# Single-residue replacements in a nanobody against soluble interferon alpha/beta receptor OPG204

Target, soluble interferon alpha/beta receptor OPG204: MCSSVSQDDSPKIFGPRYVRIKAHPGEQLFLHCEAFANPKDVTLIYWLVNGSFPEDLLCSDRIVESEESTLDNGAVLQRSLMLKNVTSEDFKSNFTCVVTNAAGMTQKNILLVARGKKRKHFTSRQ

Starting nanobody binder, numbered sequentially along the chain: DVQLVESGGGLVQAGGSLRVSCAASGRTPDIIGMGWFRQAPGKEREFVAAIILIVNSAYYADSVKGRFTISRDSAKNTVYLQMNSLKPEDTAVYYCAASTSPTAIVLNRADSYDYWGQGTQVTVSS

Predicted starting complex, target first:
């Protein structure tokens, strides 16, 4: 009896998948993404800003994606995004690390938050 | 467990040069970035420079750009801060810091760094 490919073969990103990072305009922010790389399979890792590649953004020298690299003798694939100077627009953006292989796709989503904006009163009463 | 030990501090004349070092020991494979902060008497600790080890990229506070260089010795777990054209305003205790965060480092915020050295005094005389 043939079994189907399970979700256990899907890409695994290290750490939380939905992250809020406290930051202030003018700061230098390094975002990092690590995933398990299966040597028998092609695994891709890349960053998106609001669904667009960083190099496609207007005036985008400020947001730079690293080259892909490996750790642990190729077992861990990594890619990073550098924000040279956090802007007010960044607080409206979703920074997404995407990891794909033959079995599927997973994402890490990062949002920037300003100090003191954590609670909305109408949602906390439900 | 990461232990950080600074060395190389001392007294130097204005306009002179000094190199401080930070040796990391313990479970160093988890270190993503390292930085230098400084604190003068009566002032808040301020960011000086950082190096993101996994992409070998260096970042500097505006006040030290062009005068200070952060680097690493890949054969040793050691990070250096070369300080040239020193001014009396550079007088401070210099602290080495390290981050093991798998997701983000705000380079100029002290709370992005998990491990700290005990500091080394740098005194620049007129």
């Amino acid at each position: 009896m043939c079994s189907s490919v399970s979700q256990d073969d899907s890409p695994k990103i290290f750490g939380p998948r939905y992250v809020r990072i406290k930051a202030h305009p003018g700061e230098q922010l390094f975002l990092h993404c690590e995933a398990f790389a299966n040597p028998k399979d092609v695994t891709l890792i890349y960053w998106l800003v609001n669904g667009s590649f960083p190099e496609d953004l207007l005036c985008s020298d400020r947001i730079v994606e690293s080259e892909e690299s490996t750790l642990d003798n190729g077992a861990v694939l990594q890619r990073s995004l550098m924000l040279k100077n956090v802007t007010s627009e960044d607080f409206k953006s979703n920074f997404t690390c995407v990891v794909t292989n033959a079995a599927g796709m997973t994402q890490k989503n990062i949002l920037l938050v300003a100090r003191g904006k954590k609670r909305k009163h109408f949602t906390s009463r439900q | 467990d990461v232990q950080l030990v600074e060395s190389g501090g001392g007294l130097v004349q204005a306009g002179g040069s000094l190199r401080v070092s930070c040796a990391a020991s313990g479970r160093t494979p988890d270190i993503i970035g390292m930085g230098w902060f400084r604190q003068a008497p009566g002032k808040e600790r301020e960011f000086v420079a950082a190096i993101i080890l996994i992409v070998n990229s260096a970042y500097y506070a505006d006040s030290v750009k062009g005068r200070f260089t952060i680097s690493r010795d890949s054969a040793k777990n050691t990070v250096y801060l070369q300080m040239n054209s020193l001014k009396p305003e550079d007088t401070a205790v210099y602290y080495c810091a390290a981050s093991t965060s798998p997701t983000a480092i705000v380079l100029n915020r002290a709370d992005s760094y998990d491990y700290w050295g005990q500091g080394t005094q740098v005194t620049v005389s007129s």

All structures and binding outcomes described here are computational predictions, not measurements.

## Step 1: I105→G

I105→G in the binder is expected to lower affinity for the target sharply. In the parent sequence, I105 lies in CDR3 and forms a main-chain hydrogen bond with the backbone of target F30, a strand residue. The variant cannot be placed reliably on the target. Glycine retains the atoms needed for that bond, so the likely cost is added flexibility in a segment that must lie extended along the strand. I105 is kept.

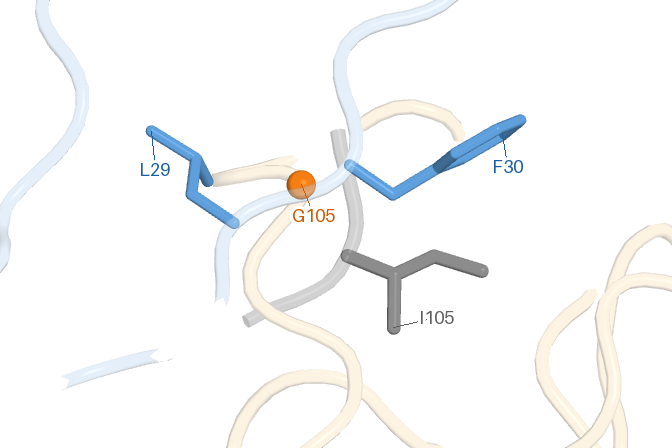
I105→G near target L29 and F30, with the variant laid onto the parent's pose; close-ups show the old side chain in gray, the new one in orange and target residues in blue. Dashes in these pictures mark polar contacts in a single prediction; the text follows the consensus of the predictions, so the two can differ.

## Step 2: N108→L

The binder with N108→L is predicted to match the parent sequence. N108, in CDR3, rests against target loop residue E27, whereas leucine only grazes it. Elsewhere, binder I32 gains contact with target H32, and the backbone of binder P102 forms a hydrogen bond to target K108. Either these gains offset the loss, or the asparagine contact contributes little. The replacement is not adopted.

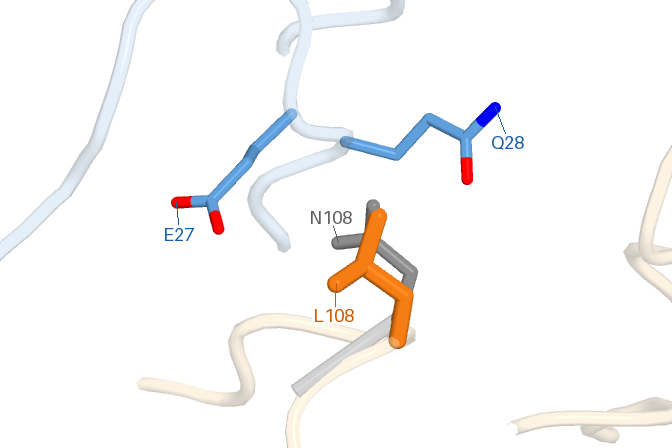
N108→L beside target E27 and Q28.

## Step 3: L107→F

With L107→F swapped in, the nanobody is modelled as a much weaker binder. L107, in CDR3, makes a backbone hydrogen bond with the main chain of target Q28 and lies against Q28, F30 and M82. With phenylalanine, no dependable binding arrangement emerges. Both side chains are hydrophobic, which points to shape: a large, rigid ring may not fit here without displacing the backbone. The parent sequence stands.

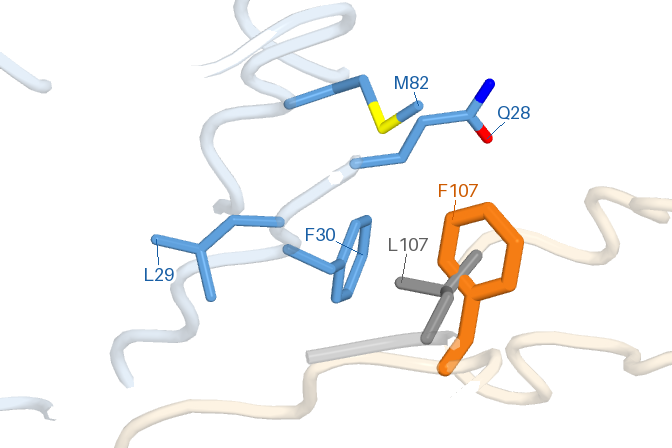
L107→F among target Q28, L29, F30 and M82.

## Step 4: T103→G

T103→G renders the binder far less potent in predicted binding. T103, also in CDR3, touches target V19 and I110, hydrogen-bonds to target K108 and pairs its backbone with that of target H32. The position of the glycine variant on the target is uncertain. Threonine offers a methyl group, a hydroxyl and a branched shape that favors extended backbones. Glycine removes all of these at once, so their contributions cannot be separated. T103 is retained.

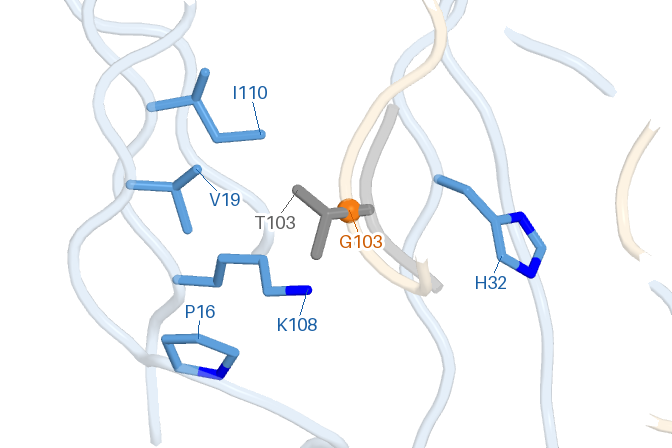
T103→G with target P16, V19, H32, K108 and I110.

## Step 5: I105→Y

Against the target, the I105→Y variant is computed to perform on par with the parent sequence. Tyrosine preserves the main-chain hydrogen bond with target F30 and adds side-chain contact with that residue. Binder R109 also gains a hydrogen bond to the backbone of target K22. Neither addition yields a net benefit. Read with the glycine result, this suggests that position 105 mainly needs to hold the backbone in place, which quite different side chains can do. Isoleucine stays.

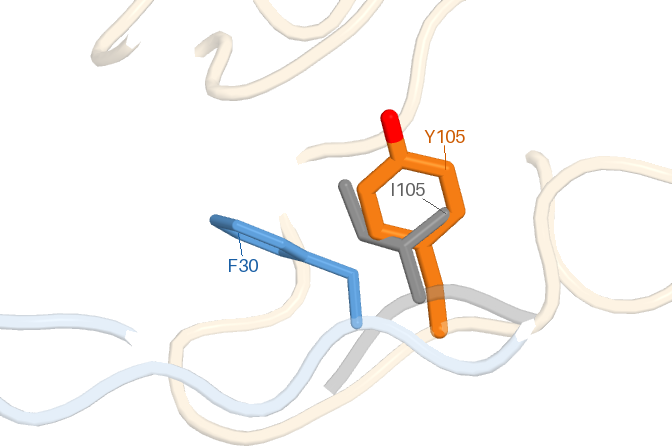
I105→Y next to target F30.

## Step 6: L107→I

Introducing L107→I into the binder raises its predicted affinity for the target. Isoleucine keeps the backbone hydrogen bond with target Q28 and the contacts with Q28 and M82, while the F30 contact drops out in this model. No new interaction accounts for the gain. Isoleucine has the same size as leucine but branches closer to the backbone, which may stabilize the extended conformation without the bulk of phenylalanine. The variant becomes the parent sequence.

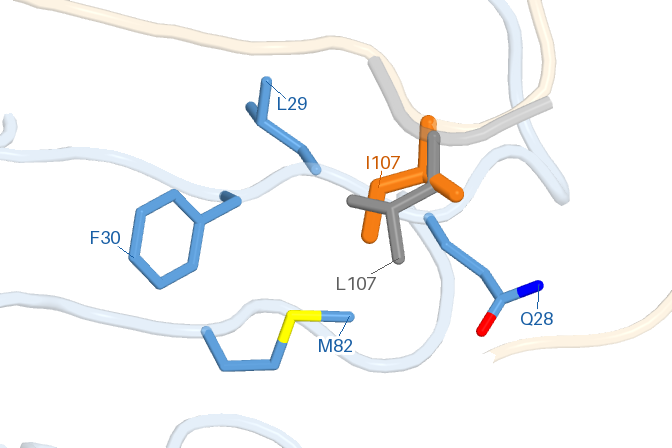
L107→I among target Q28, L29, F30 and M82.

## Step 7: S101→N

S101→N in the binder is expected to raise affinity for the target. Neither serine nor asparagine at this CDR3 position makes a persistent contact with the target, so the contacts do not explain the result. An indirect effect on loop shape is possible, since the residue lies just before the segment that pairs with the target strand. N101 is carried forward with I107.

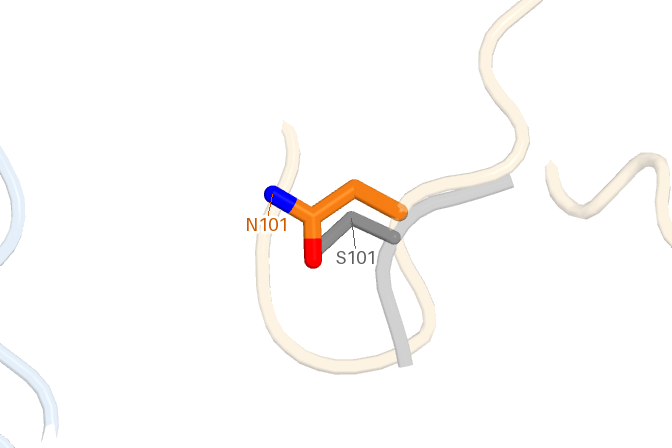
S101→N, with no target residue close enough to be drawn.

## Step 8: R109→T

The binder with R109→T is predicted to bind about as well as the parent sequence. R109, in CDR3, forms a salt bridge with target E27, hydrogen-bonds to target H24 and the backbone of K22, and lies against H24 and E27. Threonine retains only a simple contact with E27. Meanwhile, binder N108 settles against target Q28 and hydrogen-bonds to its backbone, which may compensate. The arginine's polar network appears dispensable, but the replacement offers no advantage and is not kept.

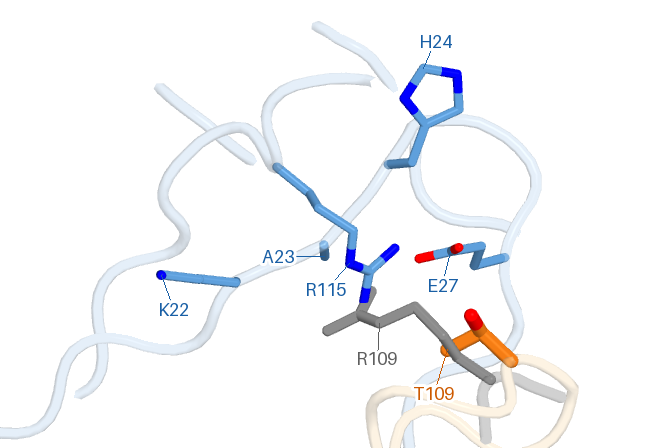
R109→T with target K22, A23, H24, E27 and R115.

## Step 9: R109→L

Swapping in R109→L gives a weaker binder in the prediction. Leucine loses the arginine's interactions with target K22, H24 and E27 and touches target R115 instead. Because threonine is tolerated, loss of the salt bridge alone is an unlikely explanation. More plausibly, a purely hydrophobic side chain is poorly suited to these polar and charged surroundings. R109 remains.

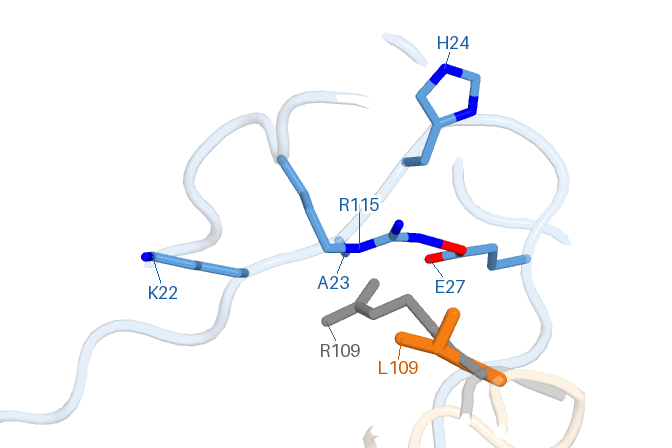
R109→L with target K22, A23, H24, E27 and R115.

## Step 10: A104→Y

A104→Y is predicted to make the binder more potent at binding the target. Alanine at this CDR3 position reaches only target I21, whereas tyrosine spreads across V19, I21, L29 and L31, a hydrophobic patch on the target's strands. Binder N108 gains a hydrogen bond to the backbone of target Q28, and binder T103 loses contact with target I110. Fuller coverage of the patch probably contributes to the gain, although ring size need not be the whole explanation. Y104 joins N101 and I107 in the parent sequence.

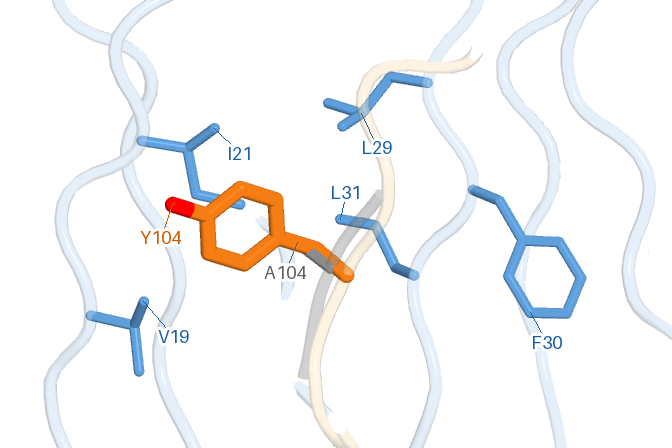
A104→Y with target V19, I21, L29, F30 and L31.

## Step 11: Y104→R

The Y104→R variant is expected to perform far worse against the target than the parent sequence. Where tyrosine covers target V19, I21, L29 and L31, arginine leaves the binder without a well-defined bound position. Its charged tip would face hydrocarbon side chains that cannot replace the water it sheds on burial, a likely reason for the loss. Y104 is kept.

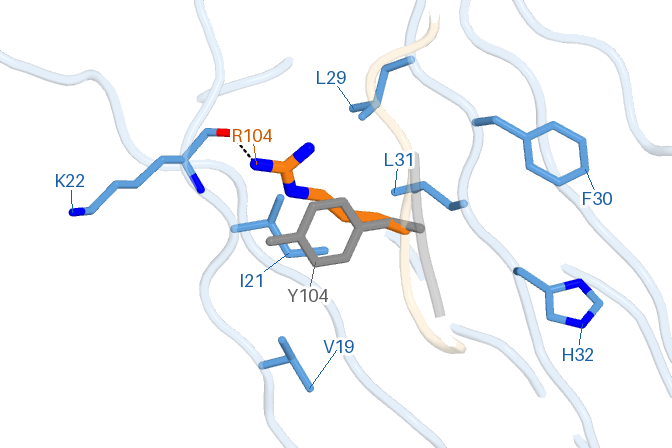
Y104→R with target V19, I21, K22, L29, F30, L31 and H32.

## Step 12: Y59→S

Introducing Y59→S leaves the binder's predicted affinity about the same. Y59, in CDR2, leans on target M82. Serine gives up that contact and forms a hydrogen bond to target Q28. A small polar residue thus substitutes for an aromatic one, suggesting that the interactions are of similar value or that both are minor. The parent sequence is unchanged.

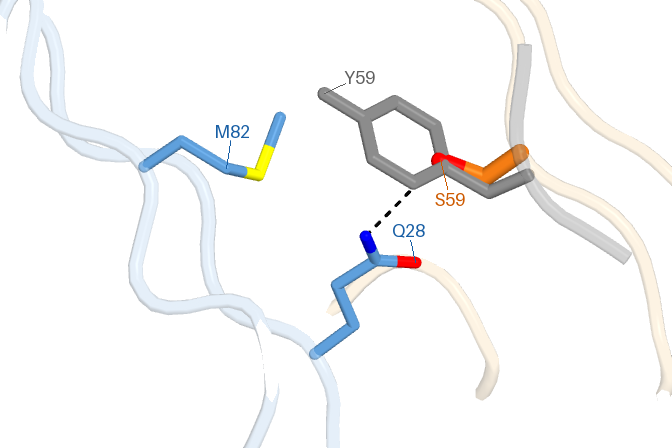
Y59→S near target Q28 and M82.

## Step 13: I52→S

I52→S in the binder is expected to leave affinity for the target intact. Both residues at this CDR2 position touch target F30, but the surrounding contacts shift. Binder I32 and I105 now meet F30, and binder V106 meets target L29. In exchange, binder V55, Y59 and Y104 lose contact with target F30, M82 and L29, respectively. Neighboring side chains seem able to share the task of covering F30. I52 is retained.

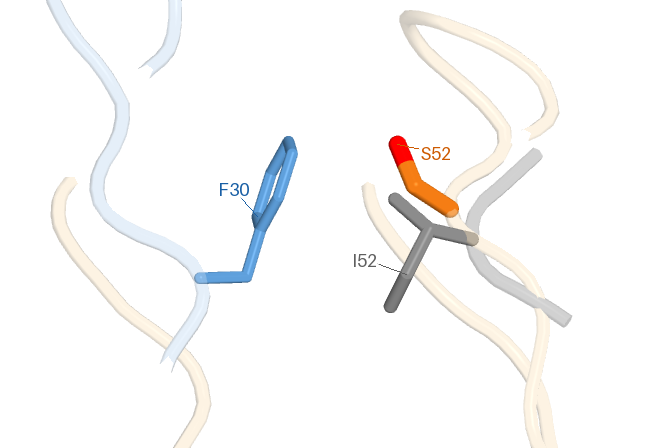
I52→S beside target F30.

## Step 14: R109→D

The binder with R109→D is modelled as a match for the parent sequence. The charge reversal removes the salt bridge with target E27 and the hydrogen bond to the backbone of target K22, and it places a negative charge near E27. However, aspartate reaches target R115 and forms a salt bridge there. With both charges available on the target, this position appears to need polarity more than a particular sign, consistent with the threonine and leucine results. R109 stays.

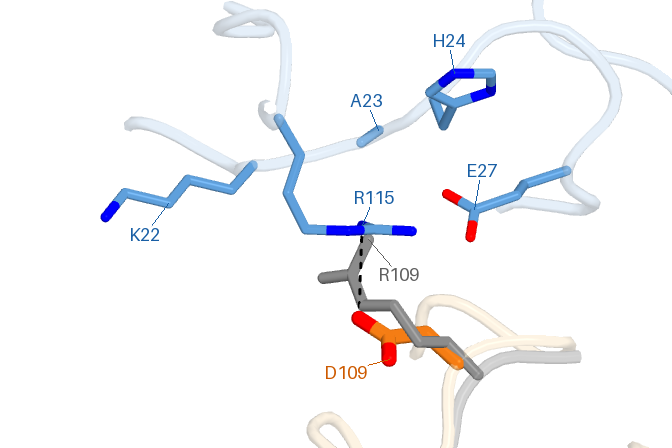
R109→D with target K22, A23, H24, E27 and R115.

## Step 15: Y104→F

With Y104→F swapped in, the nanobody ends up a much weaker predicted binder. Phenylalanine keeps contact with target I21 and L29 but loses V19 and L31, and binder T103 loses its hydrogen bond to target K108. The residues differ only by a hydroxyl group, for which no hydrogen bond to the target is identified, so the contacts do not fully explain the size of the drop. The hydroxyl may help seat the ring and the adjacent backbone. The replacement is not adopted.

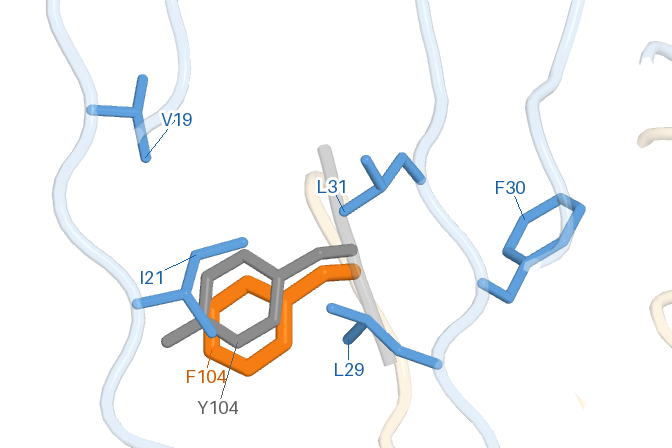
Y104→F with target V19, I21, L29, F30 and L31.

## Final design: S101→N, A104→Y and L107→I

The best design carries these replacements, all in CDR3. It is predicted to bind far better than the starting nanobody, and its interface is modelled with confidence.

Final binder sequence: DVQLVESGGGLVQAGGSLRVSCAASGRTPDIIGMGWFRQAPGKEREFVAAIILIVNSAYYADSVKGRFTISRDSAKNTVYLQMNSLKPEDTAVYYCAASTNPTYIVINRADSYDYWGQGTQVTVSS

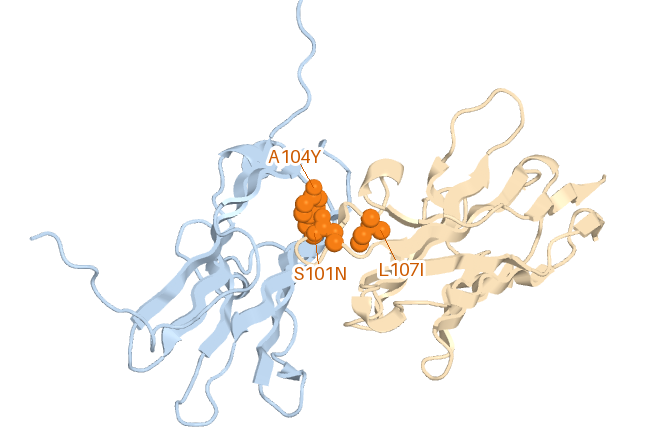
The whole final complex, with the target in pale blue, the binder in pale orange and the side chains that differ from the start as orange spheres.

## What the target favors in a binder

The predictions favor an extended CDR3 that pairs with a target strand, with binder positions 103, 105 and 107 making backbone hydrogen bonds to target H32, F30 and Q28. Glycine is strongly disfavored at 103 and 105. Threonine suits 103, where it also engages target V19 and K108, and either isoleucine or tyrosine serves at 105. Position 107 favors a compact, branched aliphatic residue, with isoleucine ahead of leucine and phenylalanine to be avoided. In the final model, I107 touches target F30 as well as Q28 and M82.

Binder position 104 favors tyrosine over the hydrophobic patch of target V19, I21, L29 and L31. Arginine and even the closely related phenylalanine carry large predicted penalties there. Asparagine is preferred to serine at 101, for reasons the contacts do not reveal.

The remaining positions tested are more permissive. CDR2 rests on target F30, H32 and M82, yet accepts serine at either 52 or 59, and binder position 108 accepts leucine. At 109, between target E27 and R115, the predictions favor a polar side chain, whether positive, neutral or negative, over hydrophobic leucine.